An arginine on a β-strand is the landmark of this site on a thioredoxin family protein from a Bacillota bacterium. On one side of it lies a hydrophobic patch where helices meet the sheet, and on the other a second patch beside the C-terminal helix. The binder is an antibody Fv. All structures and binding effects described here are predicted by computation, not measured.

Target sequence: MPHEEARQSDVLTLTTENFDELAVRSPIPVLVEFGAPWCADCRRLDAAVGALAVRYRGTVRFGRVDVEREPKLAVLCGAGGLPSVLLMQKGRMYAHVGGALPLPHYERLLDRLLSGKPAGGRE

Starting Fv: VH: EVKLVESGGGLVQPGGSLRLSCATSGFTISYHYMAWVRQPPGKALEWLAFIRPGTKSSTTDYSASVKGRFTISRDNSQSILYLQMNTLRAEDSATYYCARDKNFQPFYVYWGQGTLVTVSA VL: QVLMTQTPLSLPVSLGDQASISCRSSQSLLDFFDVNQLEWYLQKPGQSPKLLIYKASNRFSGVPDRFSGSGSGTDFTLKISRVEAEDLGVYYCFQSLESPFTFGGGTKLEIK

Predicted structure:
């Protein structure tokens, strides 16, 4: 089995310093995972996000925020509970998905994001 | 504490220009949707323009009523939002508010007190 | 542009009454995640607008539970279960789905 590091290399570490360039101004949609090292359910979500990052390479950008290291960024994004996933496109945060859900749930969300135009798509 | 304070309103003749300022504190202005909203006396709120989050350059959009005449901009280093208003008309007379988003979403939680603009011959 | 129509324009009430305000949009306000991008604001006399409800039904922090938002797609309702004096003012719906964003025409809640 490949090590978790191989999947993790496709997931960017997001910080207050790089969030604008990597997420807000991303030319493609961004999935932002919020977690912490002490959070057991976050580790399950980490695995799902790693798999998604391989599957959607080049079409969706994946980032991870450690809320212990970046508490102000977590507040700025409205990340309330852990783990959670936010989807961002063109500087706007859409879906806020709490908990660690099965991989197919995120695939349906991403496929909907990529295949559909939001009603405010020019936003 | 998040604060927004508008200034620069006043009396101006039709065809004139005016620049409104919104001084901000308690947050990093470049991480937020910010907007200008106006209200003619006794009338409804009208959304005018927004500027998207962004530290270097940000995209904007405008209502049809002001597009081409008004320009929203901001100075991230001074934490000031601006509205440059050109070719003013009597129907531009209103109280002008600046407003800030919740969290990367273009609806507004924090508002200034407003500044009055009167366009009159 | 999305047109927002509020009814009624004026809603006279007695304190303690239930109030109901309607907002209709010219197109669905559901985004591609089936979330309604509709807000409610209250503007009290002489004050700036204040957020009451976001995404059609979520009360903003500090908003009393006598306020509730409901509806989906093109039809939305704000209800106040027992009107208090501090609730008087003008209520606006706002679509945040697509720019240019738009407010409804307002509903003035006032004493009979």
């Amino acid at each position: 089995m490949p090590h978790e590091e191989a999947r993790q290399s496709d997931v960017l570490t997001l910080t207050t310093e790089n969030f604008d360039e990597l997420a807000v101004r991303s030319p493609i949609p961004v999935l932002v995972e919020f977690g912490a090292p002490w959070c057991a359910d976050c580790r399950r979500l980490d695995a799902a996000v790693g798999a998604l990052a391989v599957r959607y390479r080049g079409t969706v950008r994946f980032g991870r925020v450690d809320v212990e290291r970046e508490p102000k960024l977590a507040v700025l994004c409205g990340a309330g509970g852990l783990p959670s996933v936010l989807l961002m496109q063109k500087g706007r945060m859409y879906a806020h998905v709490g908990g660690a859900l099965p991989l197919p749930h995120y695939e349906r969300l991403l496929d909907r994001l990529l295949s559909g135009k939001p009603a405010g798509g020019r936003e | 504490e998040v604060k927004l304070v508008e200034s620069g309103g006043g009396l101006v003749q039709p065809g004139g220009s005016l620049r409104l300022s919104c001084a901000t504190s308690g947050f990093t202005i470049s991480y937020h949707y910010m907007a200008w909203v106006r209200q003619p006396p006794g009338k409804a709120l009208e959304w005018l323009a927004f500027i998207r989050p962004g530290t270097k350059s940000s995209t904007t959009d405008y209502s049809a009523s002001v597009k081409g005449r008004f320009t929203i901009s901001r100075d991230n280093s001074q934490s000031i939002l601006y509205l440059q208003m050109n070719t003013l008309r009597a129907e531009d007379s209103a109280t002008y508010y600046c407003a800030r988003d919740k969290n990367f979403q273009p609806f507004y939680v924090y508002w200034g007190q407003g500044t009055l603009v009167t366009v009159s011959a | 542009q999305v047109l927002m129509t509020q009814t009624p324009l004026s809603l006279p009430v007695s304190l303690g009454d239930q109030a109901s305000i309607s907002c209709r949009s010219s197109q669905s306000l559901l985004d591609f995640f089936d979330v309604n991008q509709l807000e409610w604001y209250l503007q009290k006399p002489g004050q700036s607008p204040k957020l009451l409800i976001y995404k059609a039904s979520n009360r903003f922090s500090g908003v009393p539970d006598r306020f509730s938002g409901s509806g989906s797609g093109t039809d939305f309702t704000l209800k106040i279960s027992r009107v208090e004096a501090e609730d008087l003012g003008v209520y606006y719906c706002f679509q945040s789905l697509e720019s240019p964003f738009t407010f409804g025409g307002g509903t003035k809640l006032e004493i009979k």

Binder residues are marked HC (heavy chain) or LC (light chain), and unmarked residues belong to the target. Numbering runs sequentially along each chain and follows no antibody scheme. Each trial is built on and compared with the reference, the best design up to that point.

In the starting model, the landmark Arg92 hydrogen-bonds to LC Gln37 and to the backbones of LC Ser96 and LC Leu97, while HC Tyr33 and HC Pro106 lie against it. HC Phe104 occupies the first hydrophobic patch, and LC Phe32 and LC Phe33 cover the second.

Trial 1. Should the binder carry LC p.Gln37Asp, its predicted affinity will fall sharply. The CDR-L1 glutamine hydrogen-bonds to Arg92, and with aspartate there is no reliable model of the complex. A carboxylate looks like a natural partner for arginine, but aspartate is one carbon shorter and costlier to bury, so it may pay for desolvation without reaching its partner.

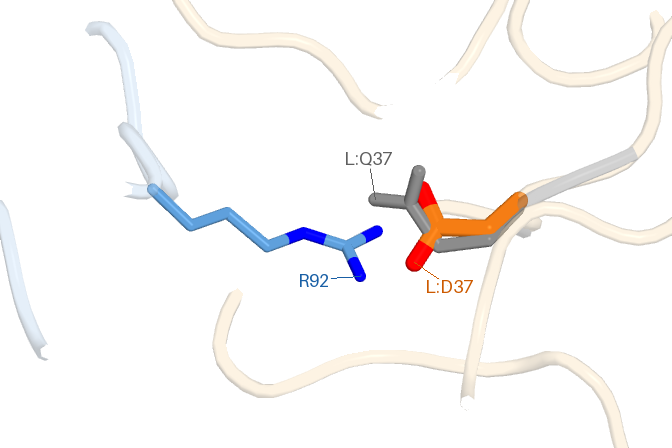
LC p.Gln37Asp overlaid on the reference pose near Arg92, with the old side chain gray, the new one orange and target residues blue. Here and below, any dashes link polar atoms that lie close in one sampled model; the text follows the consensus of the predictions, so the two can differ.

Trial 2. In the event of HC p.Thr55Tyr with HC p.Phe104Val, computed affinity decreases steeply. HC Thr55, in CDR-H2, hydrogen-bonds to Asp20. HC Phe104, in CDR-H3, rests against Phe19, Val24, Leu76, Cys77, Met88 and Met93, and its backbone pairs with that of Met93. The variant finds no dependable pose. Valine could leave the patch underfilled and tyrosine could crowd Asp20, but the trial cannot separate the two.

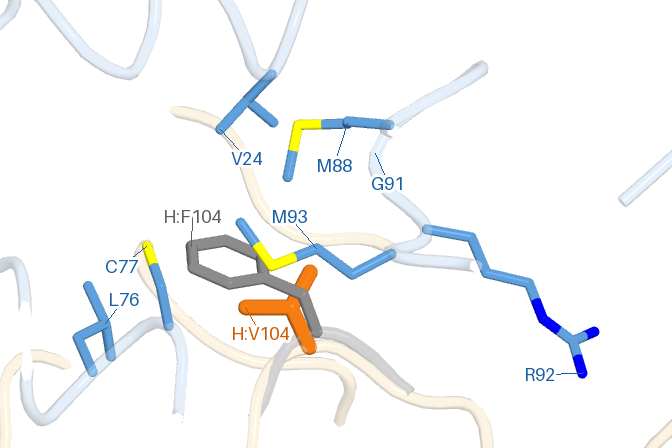
HC p.Phe104Val overlaid on the reference pose among Val24, Leu76, Cys77, Met88 and Met93.

Trial 3. Binding under HC p.Arg52Lys with LC p.Phe33His is predicted to be severely impaired. HC Arg52, in CDR-H2, hydrogen-bonds to the Lys90 backbone, and LC Phe33, in CDR-L1, sits among Leu87, Tyr94, Ala95, Leu109 and Leu113. The variant cannot be placed with confidence. Lysine keeps the charge but loses the guanidinium's reach, while histidine brings a polar ring to a greasy surface. Either could be responsible.

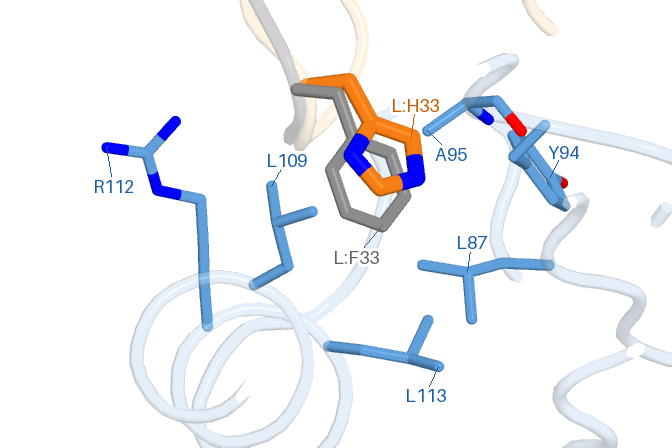
LC p.Phe33His overlaid on the reference pose beside Leu87, Tyr94, Ala95, Leu109 and Leu113.

Trial 4. Checked in silico, LC p.Glu98Val looks like a major downgrade. This CDR-L3 glutamate has no persistent contact with the target, yet the valine variant yields no trustworthy complex. The contacts do not explain the loss. The glutamate may support its loop or offer distant attraction to a site rich in basic residues.

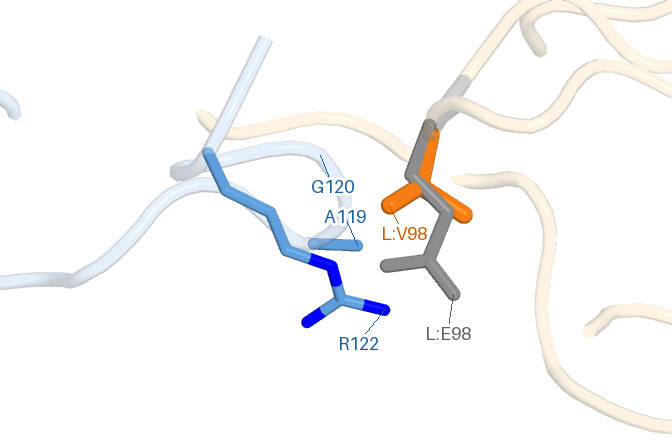
LC p.Glu98Val overlaid on the reference pose near Ala119, Gly120 and Arg122.

Trial 5. The bottom line on LC p.Phe32Tyr with LC p.Glu98Asn is much poorer predicted binding. LC Phe32, in CDR-L1, lies against Tyr94, Leu113, Lys117 and Pro118, with a backbone hydrogen bond to Arg112. Again no convincing pose emerges. The added hydroxyl may fit badly, but replacing LC Glu98 is costly on its own in trial 4, so the tyrosine need not be at fault.

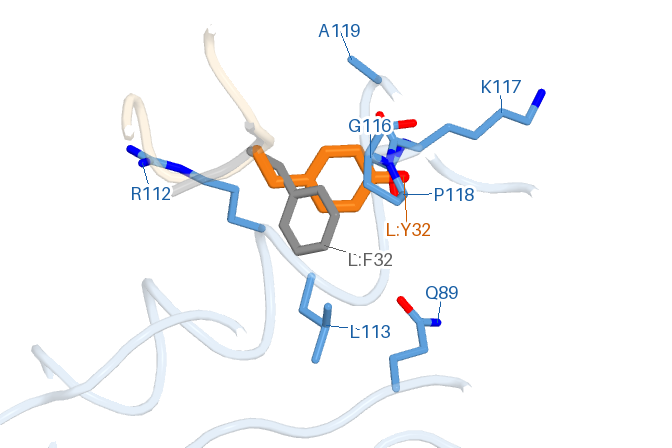
LC p.Phe32Tyr overlaid on the reference pose near Arg112, Leu113, Lys117 and Pro118.

Trial 6. Should the binder carry HC p.Ser57Asp and HC p.Asn103His, its affinity is expected to rise. HC position 57, in CDR-H2, makes no lasting target contact as either residue. In CDR-H3, HC Asn103 touches only Cys77, whereas histidine covers Cys77 and Gly78 and hydrogen-bonds to the Leu76 backbone. A ring that both packs and donates a hydrogen bond plausibly suits this helix end, although the trial does not isolate it. Both mutations enter the reference.

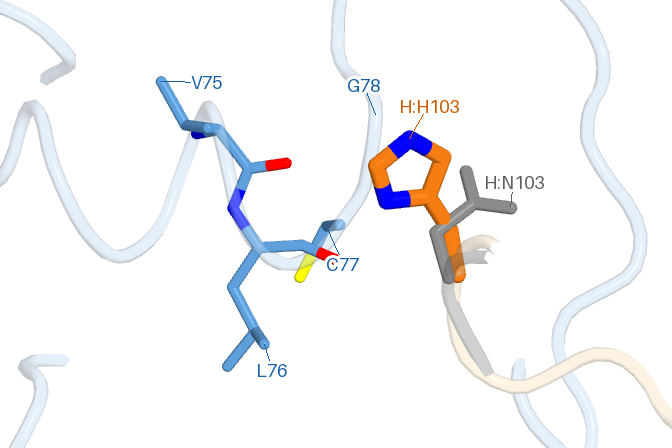
HC p.Asn103His beside Val75, Leu76, Cys77 and Gly78.

Trial 7. In the event of LC p.Ser96Gly, modelled affinity drops a long way. LC Ser96, in CDR-L3, binds Arg92 through its backbone, and the glycine variant has no well-defined pose. Glycine retains the same backbone atoms, so the likely problem is flexibility: a looser loop may no longer present them to the arginine.

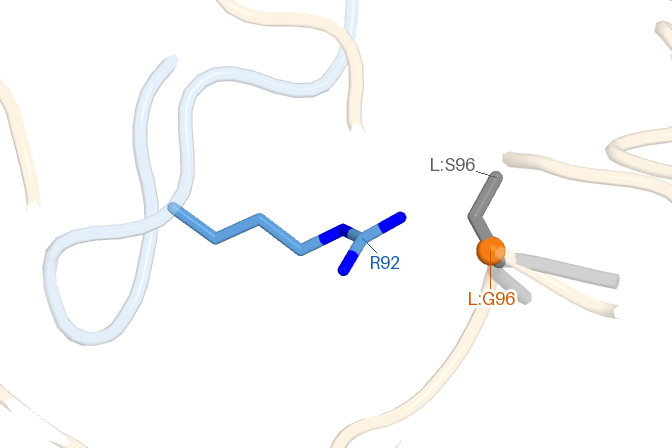
LC p.Ser96Gly next to Arg92.

Trial 8. Binding under HC p.Thr55Ser is predicted to improve. The threonine hydrogen-bonds to Asp20 and leans against it. Serine bonds to Asp20 through both side chain and backbone, and adds a hydrogen bond to Arg25. Losing the methyl group may free the hydroxyl to serve both charged residues. Nearby, contact with Gly91 passes from HC Tyr33 to HC Phe104. The serine is carried forward.

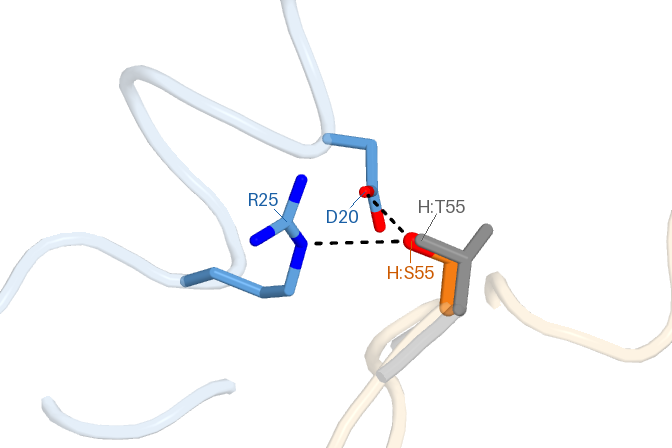
HC p.Thr55Ser with Asp20 and Arg25.

Trial 9. Checked in silico, HC p.Phe104Glu with LC p.Asp34Asn looks like a heavy downgrade. The first mutation puts a charge into the hydrophobic patch around Phe19, Val24, Leu76 and Met88. The second neutralizes the CDR-L1 aspartate that forms a salt bridge with Arg112. No reliable complex results. Burying a carboxylate seems the harsher change, but its share of the loss is unknown.

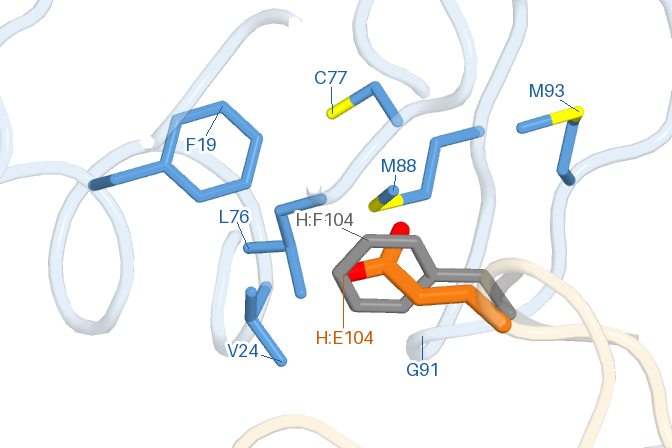
HC p.Phe104Glu overlaid on the reference pose among Phe19, Val24, Leu76, Met88 and Met93.

Trial 10. The bottom line on HC p.His103Asn is far weaker computed binding. Restoring the original asparagine removes the hydrogen bond to Leu76 and the packing on Cys77 and Gly78, leaving no stable contact at this position. The pose shifts, and LC Phe32 leaves Pro118. This single reversion shows that the histidine matters in the current reference, and suggests that it contributes to the gain in trial 6.

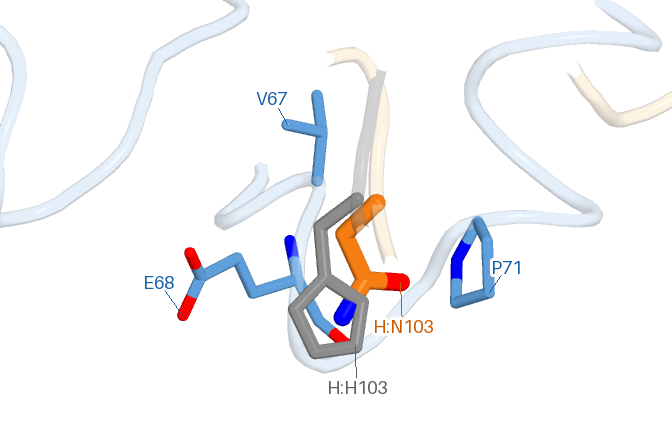
HC p.His103Asn near Val67, Glu68 and Pro71, with the earlier binder overlaid on the variant's pose.

Trial 11. Should the binder carry HC p.Phe50Arg and LC p.Phe32Leu, its predicted affinity will fall a great deal. HC Phe50, in CDR-H2, has no regular target contact, while LC Phe32 now rests on Lys117 and Pro118 and bonds to Arg112 through its backbone. The pair leaves the pose unresolved. Arginine might disturb packing within the Fv, or leucine might cover the target's tail less well.

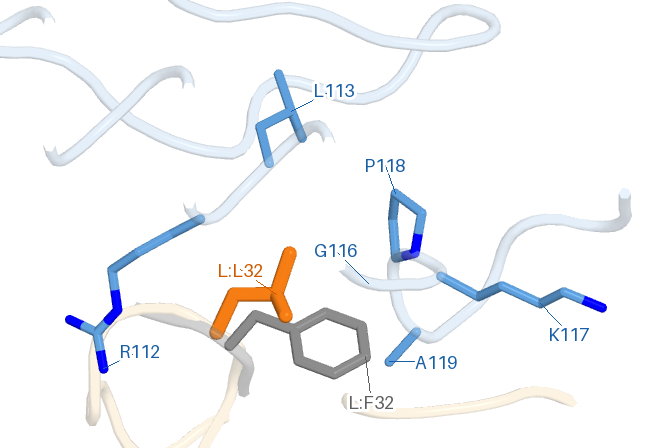
LC p.Phe32Leu overlaid on the reference pose near Arg112, Lys117 and Pro118.

Trial 12. In the event of HC p.Tyr31Phe, affinity is expected to stay about where it is. The CDR-H1 ring still lies on Asp20, Val24 and Leu76, but the hydrogen bond to the Thr16 backbone goes with the hydroxyl. HC Phe104 also loses touch with Gly91, and LC Phe33 with Leu113. The ring appears to do most of the work here. The reference keeps its tyrosine.

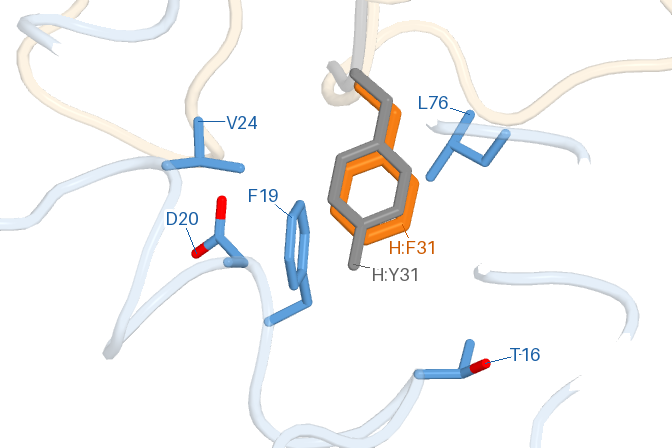
HC p.Tyr31Phe beside Thr16, Asp20, Val24 and Leu76.

Trial 13. Binding under HC p.Arg52Leu is greatly impaired in the prediction. The arginine lies along Lys90 and hydrogen-bonds to its backbone, a bond that a leucine side chain cannot make. The Fv adopts a different pose, with the leucine against Val75. This suggests that the arginine helps set the binder's orientation.

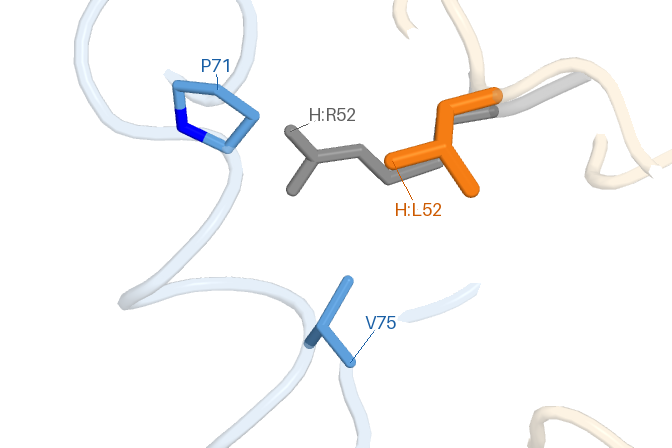
HC p.Arg52Leu near Pro71 and Val75, with the earlier binder overlaid on the variant's pose.

Trial 14. Checked in silico, LC p.Phe32Gln with LC p.Phe33Leu looks like an upgrade. LC Gln32 trades the contacts with Arg112, Lys117 and Pro118 for packing on Tyr94, Leu113 and Gly116. LC Leu33 keeps Tyr94 and Leu109, gives up Leu87 and Leu113, and picks up Arg112. HC Tyr33 also regains Gly91. Two slimmer, more flexible side chains may settle against the C-terminal helix better than two adjacent rings, with leucine preserving the hydrophobic contact. Neither can be credited alone, and both join the reference.

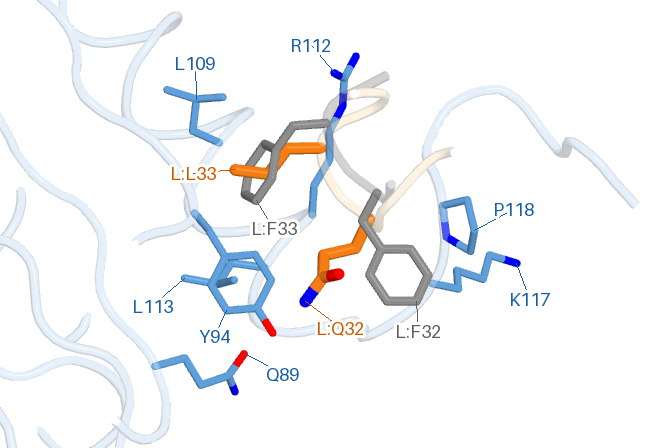
LC p.Phe32Gln and LC p.Phe33Leu among Tyr94, Leu109, Arg112, Leu113, Lys117 and Pro118.

Trial 15. The bottom line on HC p.Gly54Tyr with LC p.Ser28Gln is a large loss of predicted binding. HC Gly54, in CDR-H2, only grazes Asp20, Val24 and Arg25, and LC Ser28, in CDR-L1, just brushes Arg122. The variant has no credible pose. A tyrosine may lack room so close to the target's helix, or the turn may need glycine, though the glutamine could also contribute.

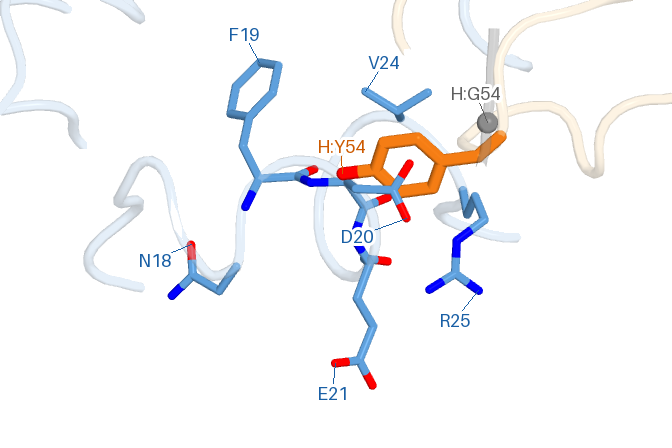
HC p.Gly54Tyr overlaid on the reference pose near Asp20, Val24 and Arg25.

Trial 16. Should the binder carry HC p.Arg52Leu and HC p.Ser55Arg, its modelled affinity will fall substantially. HC position 52 makes only marginal contact with Lys90 in both this reference and the variant. HC Arg55 keeps the backbone bond to Asp20 and reaches the Thr16 backbone, but lacks serine's side-chain bonds to Asp20 and Arg25. New hydrogen bonds join the HC Lys56 backbone to Arg25 and LC Gln32 to Gln89, while HC Tyr31 slips off Asp20 and Val24 and HC Tyr33 off Gly91. The new bonds apparently do not compensate. Since the leucine is damaging alone in trial 13, the loss cannot be pinned on HC Arg55.

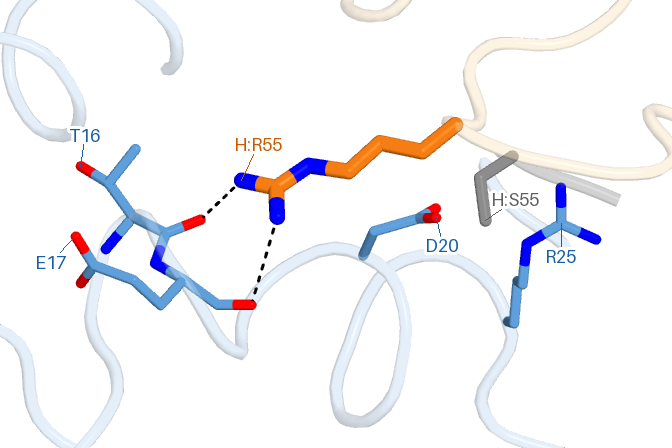
HC p.Ser55Arg with Thr16, Glu17, Asp20 and Arg25.

Trial 17. In the event of HC p.Tyr33Gln with LC p.Leu97Phe, computed affinity decreases. The CDR-H1 tyrosine covers Gly91 and Arg92, whereas glutamine holds no contact. In CDR-L3, the backbone hydrogen bond from LC Leu97 to Arg92 disappears, and phenylalanine merely skims Arg92 and Ala119. HC Phe104 gains contact with Arg92, and LC Leu33 loses Leu109. Both mutations loosen the enclosure around the arginine, which probably explains the decline.

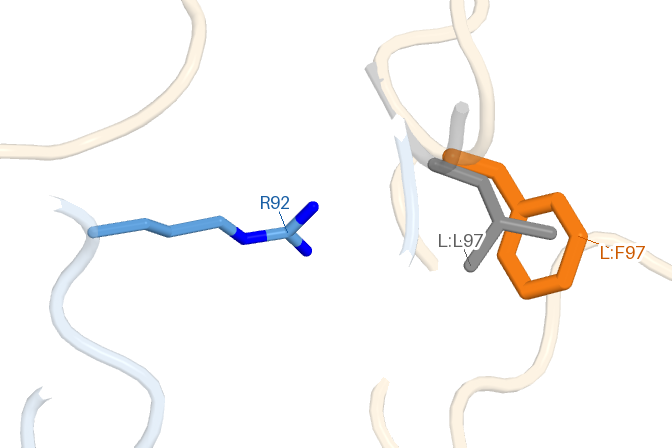
LC p.Leu97Phe next to Arg92.

The best design is the reference established in trial 14, predicted to bind far better than the start and with a confidently modelled interface. It carries HC p.Thr55Ser, HC p.Ser57Asp, HC p.Asn103His, LC p.Phe32Gln and LC p.Phe33Leu.

Final Fv: VH: EVKLVESGGGLVQPGGSLRLSCATSGFTISYHYMAWVRQPPGKALEWLAFIRPGSKDSTTDYSASVKGRFTISRDNSQSILYLQMNTLRAEDSATYYCARDKHFQPFYVYWGQGTLVTVSA VL: QVLMTQTPLSLPVSLGDQASISCRSSQSLLDQLDVNQLEWYLQKPGQSPKLLIYKASNRFSGVPDRFSGSGSGTDFTLKISRVEAEDLGVYYCFQSLESPFTFGGGTKLEIK

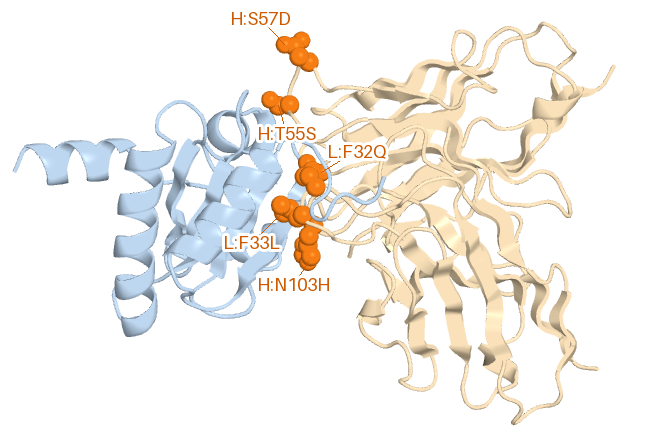
The final complex, with the target pale blue, the binder pale orange and the side chains that differ from the start shown as orange spheres.

The predictions favor a binder that encloses Arg92, with glutamine at LC 37, the backbones of LC Ser96 and LC Leu97 as hydrogen-bond partners, and HC Tyr33 and HC Pro106 alongside. They favor a large hydrophobic ring at HC 104 for the patch around Phe19, Val24, Leu76 and Met88, although that position is only varied in pairs. Next to it, histidine at HC 103 suits the backbone of Leu76, and either tyrosine or phenylalanine serves at HC 31. Asp20 and Arg25 are best met by a small hydroxyl side chain at HC 55. The surface around Tyr94, Leu109 and Leu113 prefers the glutamine and leucine pair at LC 32 and 33 to two phenylalanines.

The changes to avoid, on the same predictions, are aspartate at LC 37, glycine at LC 96, leucine at HC 52 and a return to asparagine at HC 103. LC Glu98 is worth keeping despite its lack of steady contact. Paired trials also argue, less firmly, against bulky residues at HC 54 and 55, a small or charged residue at HC 104, and histidine at LC 33.